Reading side chains at a minibinder interface with an FtsK domain

The starting design is an 86-residue helical minibinder that lays its second helix against the target, an FtsK domain-containing protein from Microbacterium. The structures and binding outcomes described here all come from computer prediction, and none has been measured.

Target sequence: MATIQDLNKTLAAYGYAIIATPDADDAAKALTRAAESYLVRGDDVRVIDGASTGSFDGLVEQGAALATTAHAANRVIDQLTVELSHRRKRIGAQSWADMPKSTRPDRIVVFVDAYETITQSSIGRRLRLAEKAANIAGQGAAVGVFLVGFMRTVKPEQVSGGIAA

Starting binder sequence: SRRERVIKHLRQGIEELEEALEKGDSESLEQAVGTAEIANSFAIVYLKSQGIEVPTFEGVDDDPEEMLEVARESLEIAKKLLEKVE

Along the binder's second helix, Glu30 and Val33 meet the target's His71, and Glu30 also forms a salt bridge with Arg126. Binder Gln31 and Thr35 hydrogen bond to target Arg75, while Ile38 rests against Ala72 and Arg75. Binder Glu37 and Ser41 hydrogen bond to the target's loop residues Thr69 and Thr68, respectively, and Phe42 and Val45 lie against target Val60. Further along the binder, Asp62 and Pro64 reach target Arg126, and Met67 touches His71.

Each round makes one or more replacements in the binder and compares the variant with the parent sequence, meaning the best design up to that point.

Round 1. True or false: T56N would cost the binder some of its predicted binding to the target.

Result: True, binding is predicted to fall, and the parent sequence stays. Binder Thr56 sits in a loop and has no steady contact with the target, yet with asparagine there the complex cannot be modelled with confidence. No lost contact explains this. Threonine's branched side chain may help shape the loop.

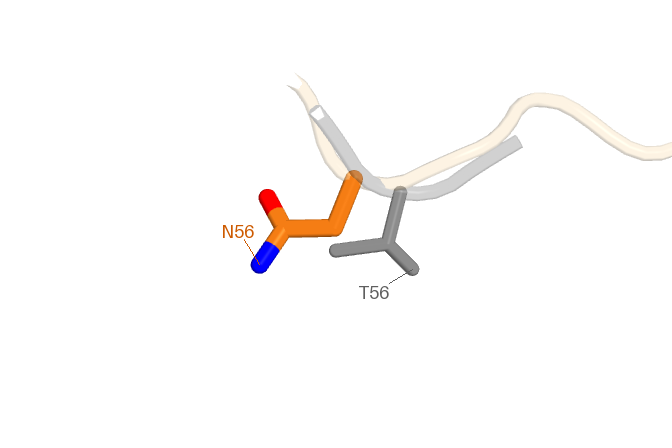
Close-up of T56N, with no target residue near enough to draw; in these views the old side chain is gray, the new one orange and target residues blue. Only one of the repeated predictions is pictured each time, with dashes for its possible hydrogen bonds; the text counts only contacts that most of the models share.

Round 2. Is the variant with Q31K, F42A and G59P predicted to lose affinity for the target?

Result: No, it gains predicted affinity, and all three replacements are carried forward. Binder Gln31 hydrogen bonds to target Arg75 and Asp78, whereas lysine merely leans on Arg75, bringing like charges together. Alanine at 42 gives up the phenylalanine's contact with target Val60 and Ala65. Neither glycine nor proline at loop position 59 touches the target steadily, though proline could stiffen the loop. Elsewhere, binder Arg2 comes to rest on target Glu61. These contacts do not readily explain the gain, and no single replacement can take the credit.

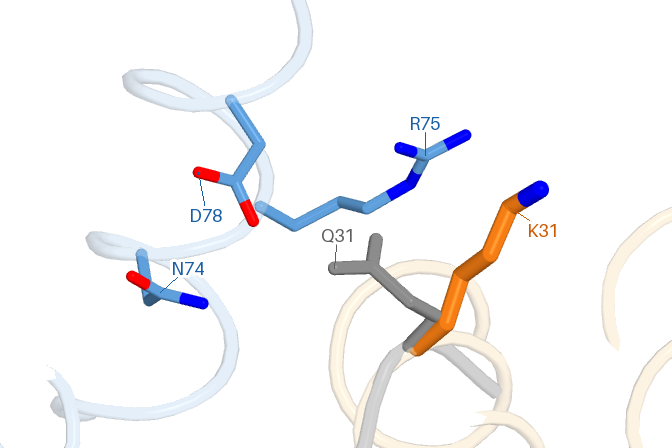
Close-up of Q31K with target residues Asn74, Arg75 and Asp78.

Round 3. What is the expected binding outcome of R2F?

Result: Probably improved binding, so Phe2 joins the parent sequence. At the start of the binder's first helix, arginine touches only target Glu61, while phenylalanine covers both Val60 and Glu61. A flat, nonpolar ring plausibly suits the valine and the carbon stem of the glutamate. Binder Arg5 also gains a hydrogen bond to the backbone of target Val60, and Lys31 no longer crowds Arg75.

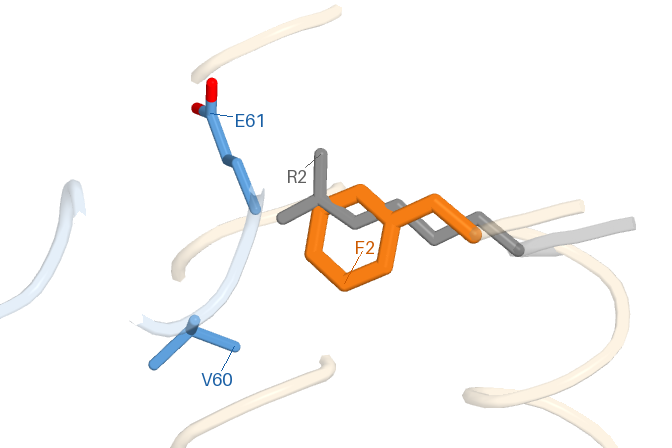
Close-up of R2F with target residues Val60 and Glu61.

Round 4. What verdict would you give F2M with M67E for binding the target?

Result: Unfavourable; predicted binding goes down sharply, and neither is kept. Methionine at binder position 2 still reaches target Val60 and Glu61, but with a flexible chain in place of a ring. In the third helix, Met67 only grazes target His71, and glutamate makes no steady contact. Binder Arg5 loses its backbone hydrogen bond, Lys31 again approaches Arg75, and Glu30 trades its salt bridge with Arg126 for contacts with Asn74 and Leu127. The disturbance is widespread, and either replacement could be responsible.

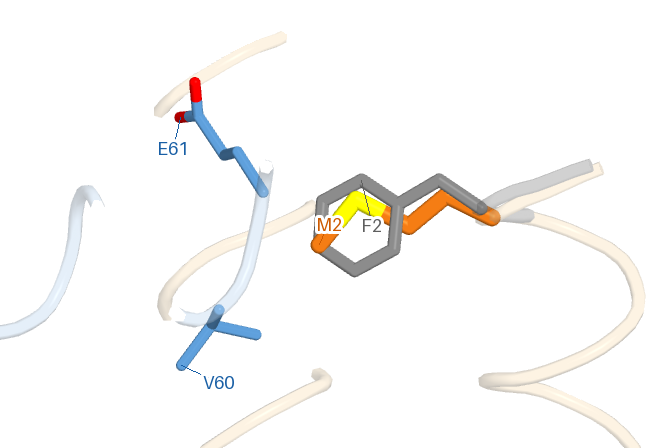
Close-up of F2M with target residues Val60 and Glu61.

Round 5. Does S41T help or hurt predicted binding?

Result: It helps, and Thr41 is carried forward. Serine at this position in the binder's second helix hydrogen bonds to target Thr68. Threonine keeps that bond and adds contact with Leu66, on a target strand, although binder Val45 loses touch with Glu61. The likely benefit is an extra methyl group that supplies nonpolar contact without sacrificing the hydroxyl.

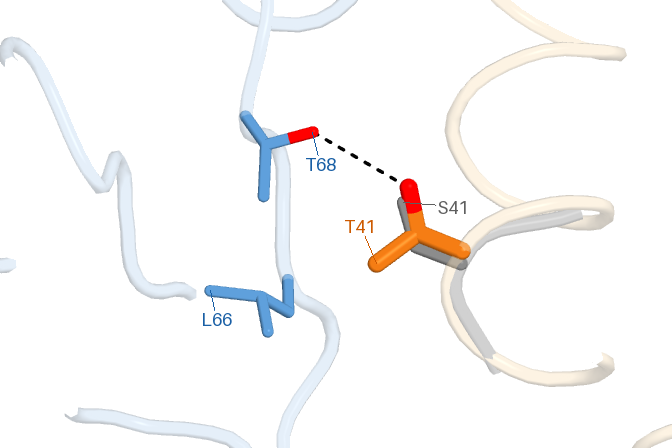
Close-up of S41T with target residues Leu66 and Thr68.

Round 6. Tell me whether the variant with V45A and D62E gains or loses predicted affinity for the target.

Result: Neither; predicted affinity is about the same, and the parent sequence stands. Binder Val45 lies against target Asp57 and Val60, and the smaller alanine retains only Val60. In the binder's loop, Asp62 rests on target Ile123, which the longer glutamate just brushes. Both contacts seem to have some slack, unless the replacements offset each other.

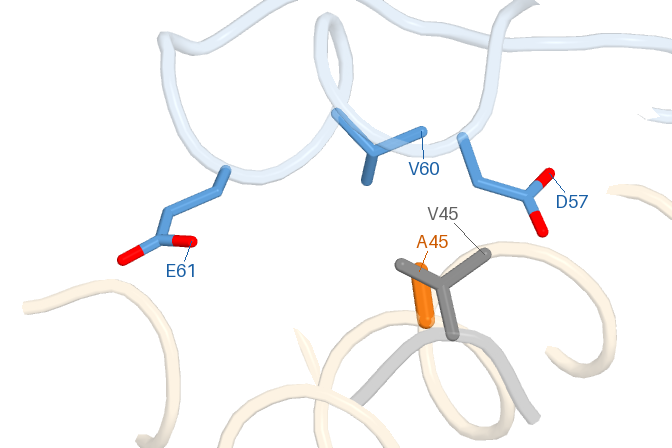
Close-up of V45A with target residues Asp57, Val60 and Glu61.

Round 7. True or false: V33N, I38D and D62I together would cost the binder some of its predicted binding.

Result: True, much of the predicted binding is lost, and the set is dropped. The binder adopts a different pose. Its Val33 rests on target His71, but asparagine only skims Arg75. Ile38 lies on target Ala72 and Arg75, but aspartate ends up at Ala65. Position 62 moves from Ile123 to a faint contact with His71. Making two nonpolar contact residues polar plausibly unseats the helix, although the loop replacement may contribute too.

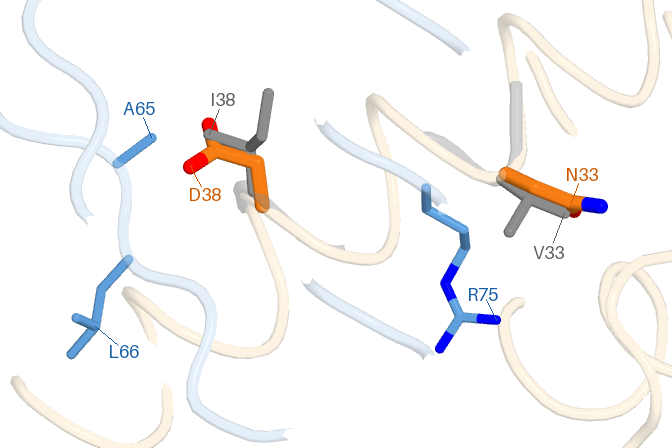
Superimposed close-up of I38D and V33N with target residues Ala65, Leu66 and Arg75.

Round 8. Is the I38V variant predicted to lose affinity for the target?

Result: Yes, predicted affinity falls, so Ile38 stays. The binder's isoleucine spans target Ala72 and Arg75, while valine, one carbon smaller, reaches only Ala72. Both side chains are branched and nonpolar, which suggests that this site depends on how fully it is filled.

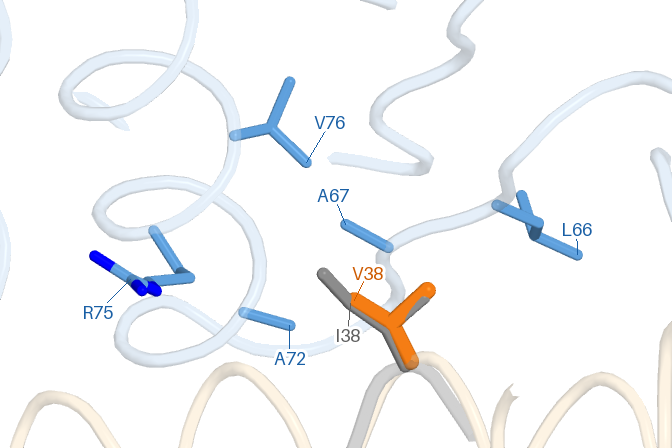
Close-up of I38V with target residues Leu66, Ala67, Ala72, Arg75 and Val76.

Round 9. What is the expected binding outcome of T35I with I38Y?

Result: Probably greatly diminished binding, and both are discarded. No reliable pose emerges, so the new contacts are unknown. Isoleucine at binder position 35 lacks the hydroxyl that threonine offers to target Arg75, and tyrosine may be too bulky for the space Ile38 occupies beside Ala72. Either could account for the loss.

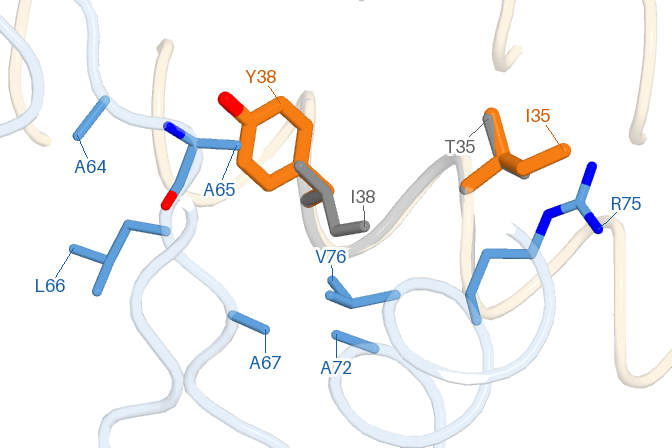
Superimposed close-up of I38Y and T35I with target residues including Ala67, Ala72, Arg75 and Val76.

Round 10. What verdict would you give F2D with E16P for binding the target?

Result: Unfavourable; predicted binding goes far down, and the parent sequence is retained. The variant cannot be placed confidently on the target. Aspartate removes the binder's ring from target Val60 and would put a negative charge near Glu61. Proline removes the salt bridge between binder Glu16 and target Arg75, and may also kink the first helix. Their separate effects are unknown.

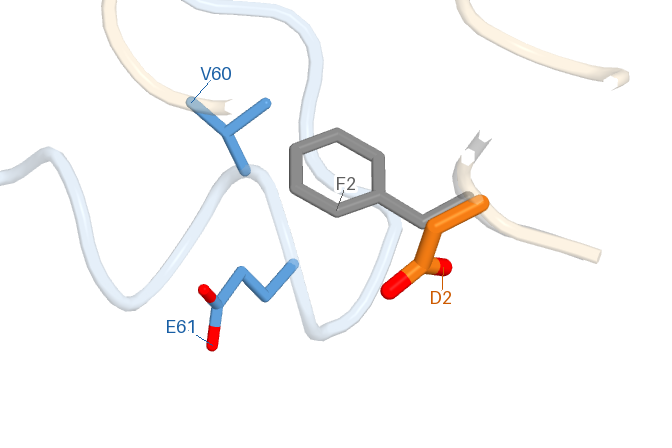
Superimposed close-up of F2D with target residues Val60 and Glu61.

Round 11. Does V45I with F57Y help or hurt predicted binding?

Result: It helps, and both enter the parent sequence. Binder Ile45 touches the same target residues as valine, Asp57 and Val60, perhaps more snugly. Neither phenylalanine nor tyrosine at binder loop position 57 has a steady target contact, and Thr41 loses its contact with Leu66. Since alanine at 45 is tolerated in round 6, size there is an uncertain explanation, and the tyrosine might instead act through the binder's own structure.

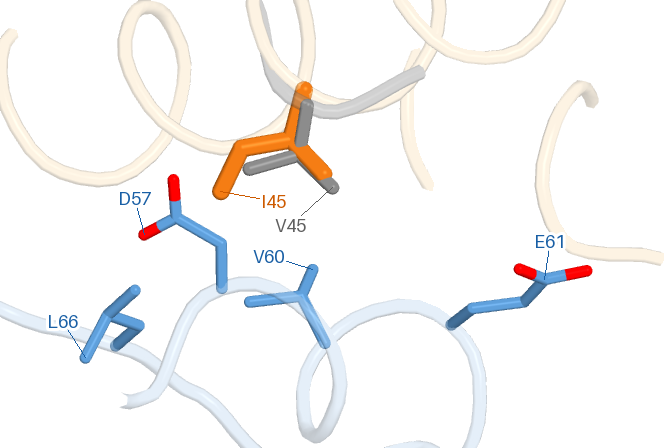
Close-up of V45I with target residues Asp57, Val60, Glu61 and Leu66.

Round 12. Tell me whether the E37Q variant gains or loses predicted affinity for the target.

Result: It loses predicted affinity, and Glu37 remains in the parent sequence. Glutamate and glutamine at this position in the binder's second helix both lie against target Thr69 and hydrogen bond to it. The replacement removes a negative charge while preserving shape, but the contacts do not show why that costs anything here.

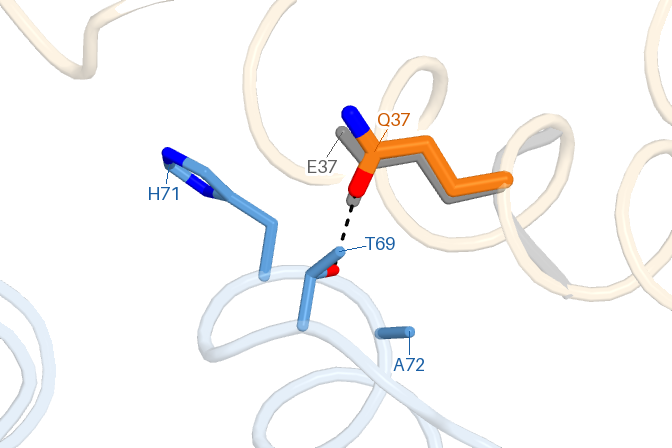
Close-up of E37Q with target residues Thr69, His71 and Ala72.

Round 13. True or false: F2Y would cost the binder some of its predicted binding to the target.

Result: False; predicted binding is retained at about the same level, and with no clear gain Phe2 stays. The binder's tyrosine covers target Val60 and Glu61 just as phenylalanine does. The shared ring appears to do the work, with the hydroxyl adding little.

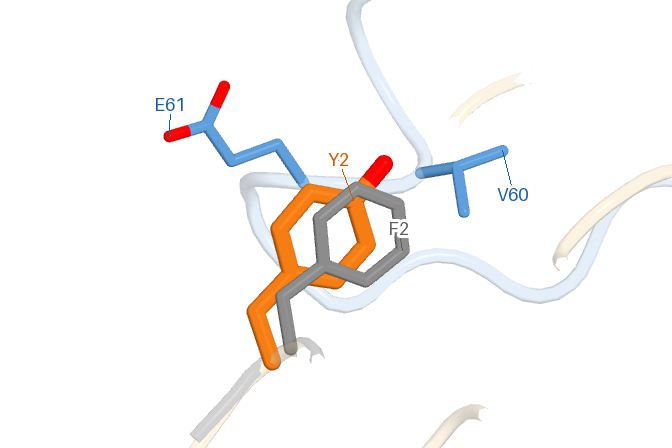
Close-up of F2Y with target residues Val60 and Glu61.

Round 14. Is the variant with E30K, V33A and E37R predicted to lose affinity for the target?

Result: Yes, predicted affinity drops steeply, and none is adopted. The model finds no convincing way to seat this variant. Lysine at binder position 30 would turn the salt bridge with target Arg126 into a repulsion, alanine shrinks the side chain resting on His71, and arginine puts a long, positive group where Glu37 bonds to Thr69. Two charge reversals near the target's arginines are a plausible cause, but neither is tested alone.

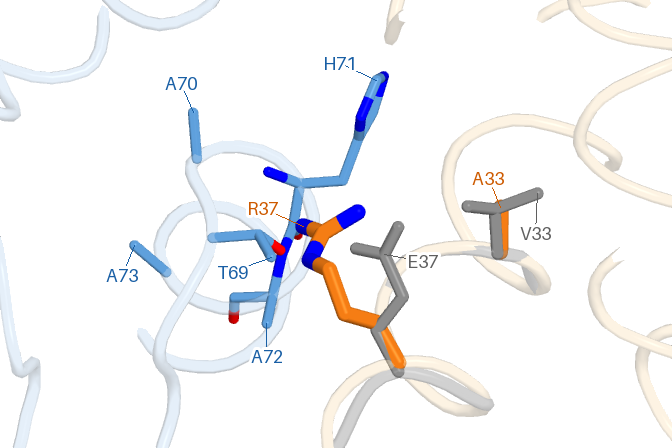
Superimposed close-up of E37R and V33A with target residues including Thr69, His71 and Ala72.

Round 15. What is the expected binding outcome of E37Q with V60K?

Result: Probably improved binding, and both are kept. Binder Gln37 preserves glutamate's contacts with target Thr69. The binder's own Val60, in the loop, barely reaches target His71, and lysine only brushes Thr69 and His71. The larger changes are nearby: binder Pro59 and Asp61 settle on Thr69, and Ile38 gains Ala67 while leaving Arg75. Binder Val33 and Asp62 stop resting on His71 and Ile123, respectively. Because E37Q alone does worse in round 12, V60K makes the difference in this pairing, perhaps by repositioning the loop. Whether it would help without Gln37 is untested.

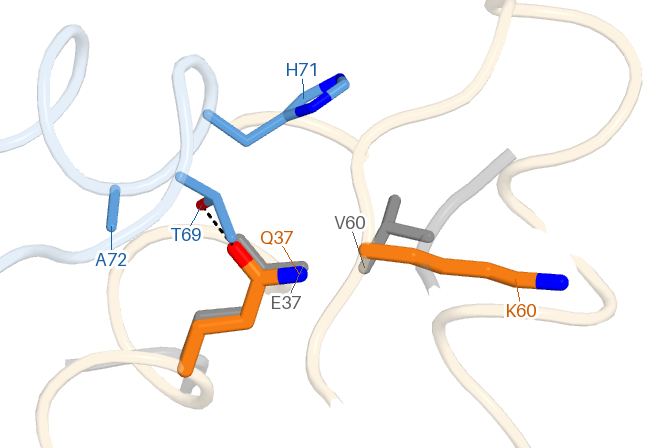
Close-up of E37Q and V60K with target residues Thr69, His71 and Ala72.

This variant is the best design overall, with a confidently modelled interface and far better predicted binding than the start. It carries R2F, Q31K, E37Q, S41T, F42A, V45I, F57Y, G59P and V60K.

Final binder sequence: SFRERVIKHLRQGIEELEEALEKGDSESLEKAVGTAQIANTAAIIYLKSQGIEVPTYEPKDDDPEEMLEVARESLEIAKKLLEKVE

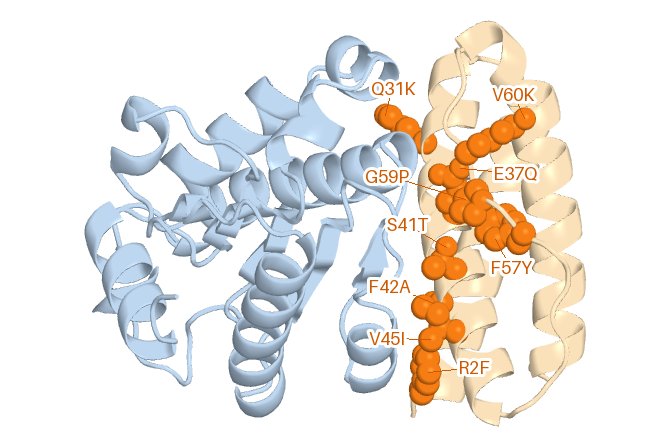
The whole final complex, with the target pale blue, the binder pale orange and side chains that differ from the start as orange spheres.

The predictions favour a binder that combines nonpolar cover with well-placed polar groups. Over the target's Val60 and Glu61, they favour an aromatic ring at binder position 2, either phenylalanine or tyrosine, with Arg5 bonding to the target backbone and a nonpolar residue such as Ile45 alongside. Against target Ala67 and Ala72, isoleucine at 38 does best among the residues tried. Threonine is preferred to serine at 41, although it has no steady target contact in the final model.

On the polar side, the best model pairs target Arg75 with binder Glu16 and Thr35, and target His71 and Arg126 with Glu30. Position 37 offers Thr69 a hydrogen bond, with glutamine favoured only alongside Lys60. In the binder's loop, Pro59 rests on target Thr69, Asp61 nestles against Thr69, Ala70, His71 and Ile123, and the Asp62 backbone bonds to His71 and Arg126. Binder Pro64 and Met67 add contact with Arg126 and His71, respectively.

The predictions argue against valine at 38 and asparagine at 56, each of which does worse on its own. With less certainty, since these changes come only in combinations, they also discourage charged or bulky residues at 38, methionine or aspartate at 2, proline at 16, glutamate at 67, loss of the Thr35 hydroxyl, and positive charges at 30 and 37.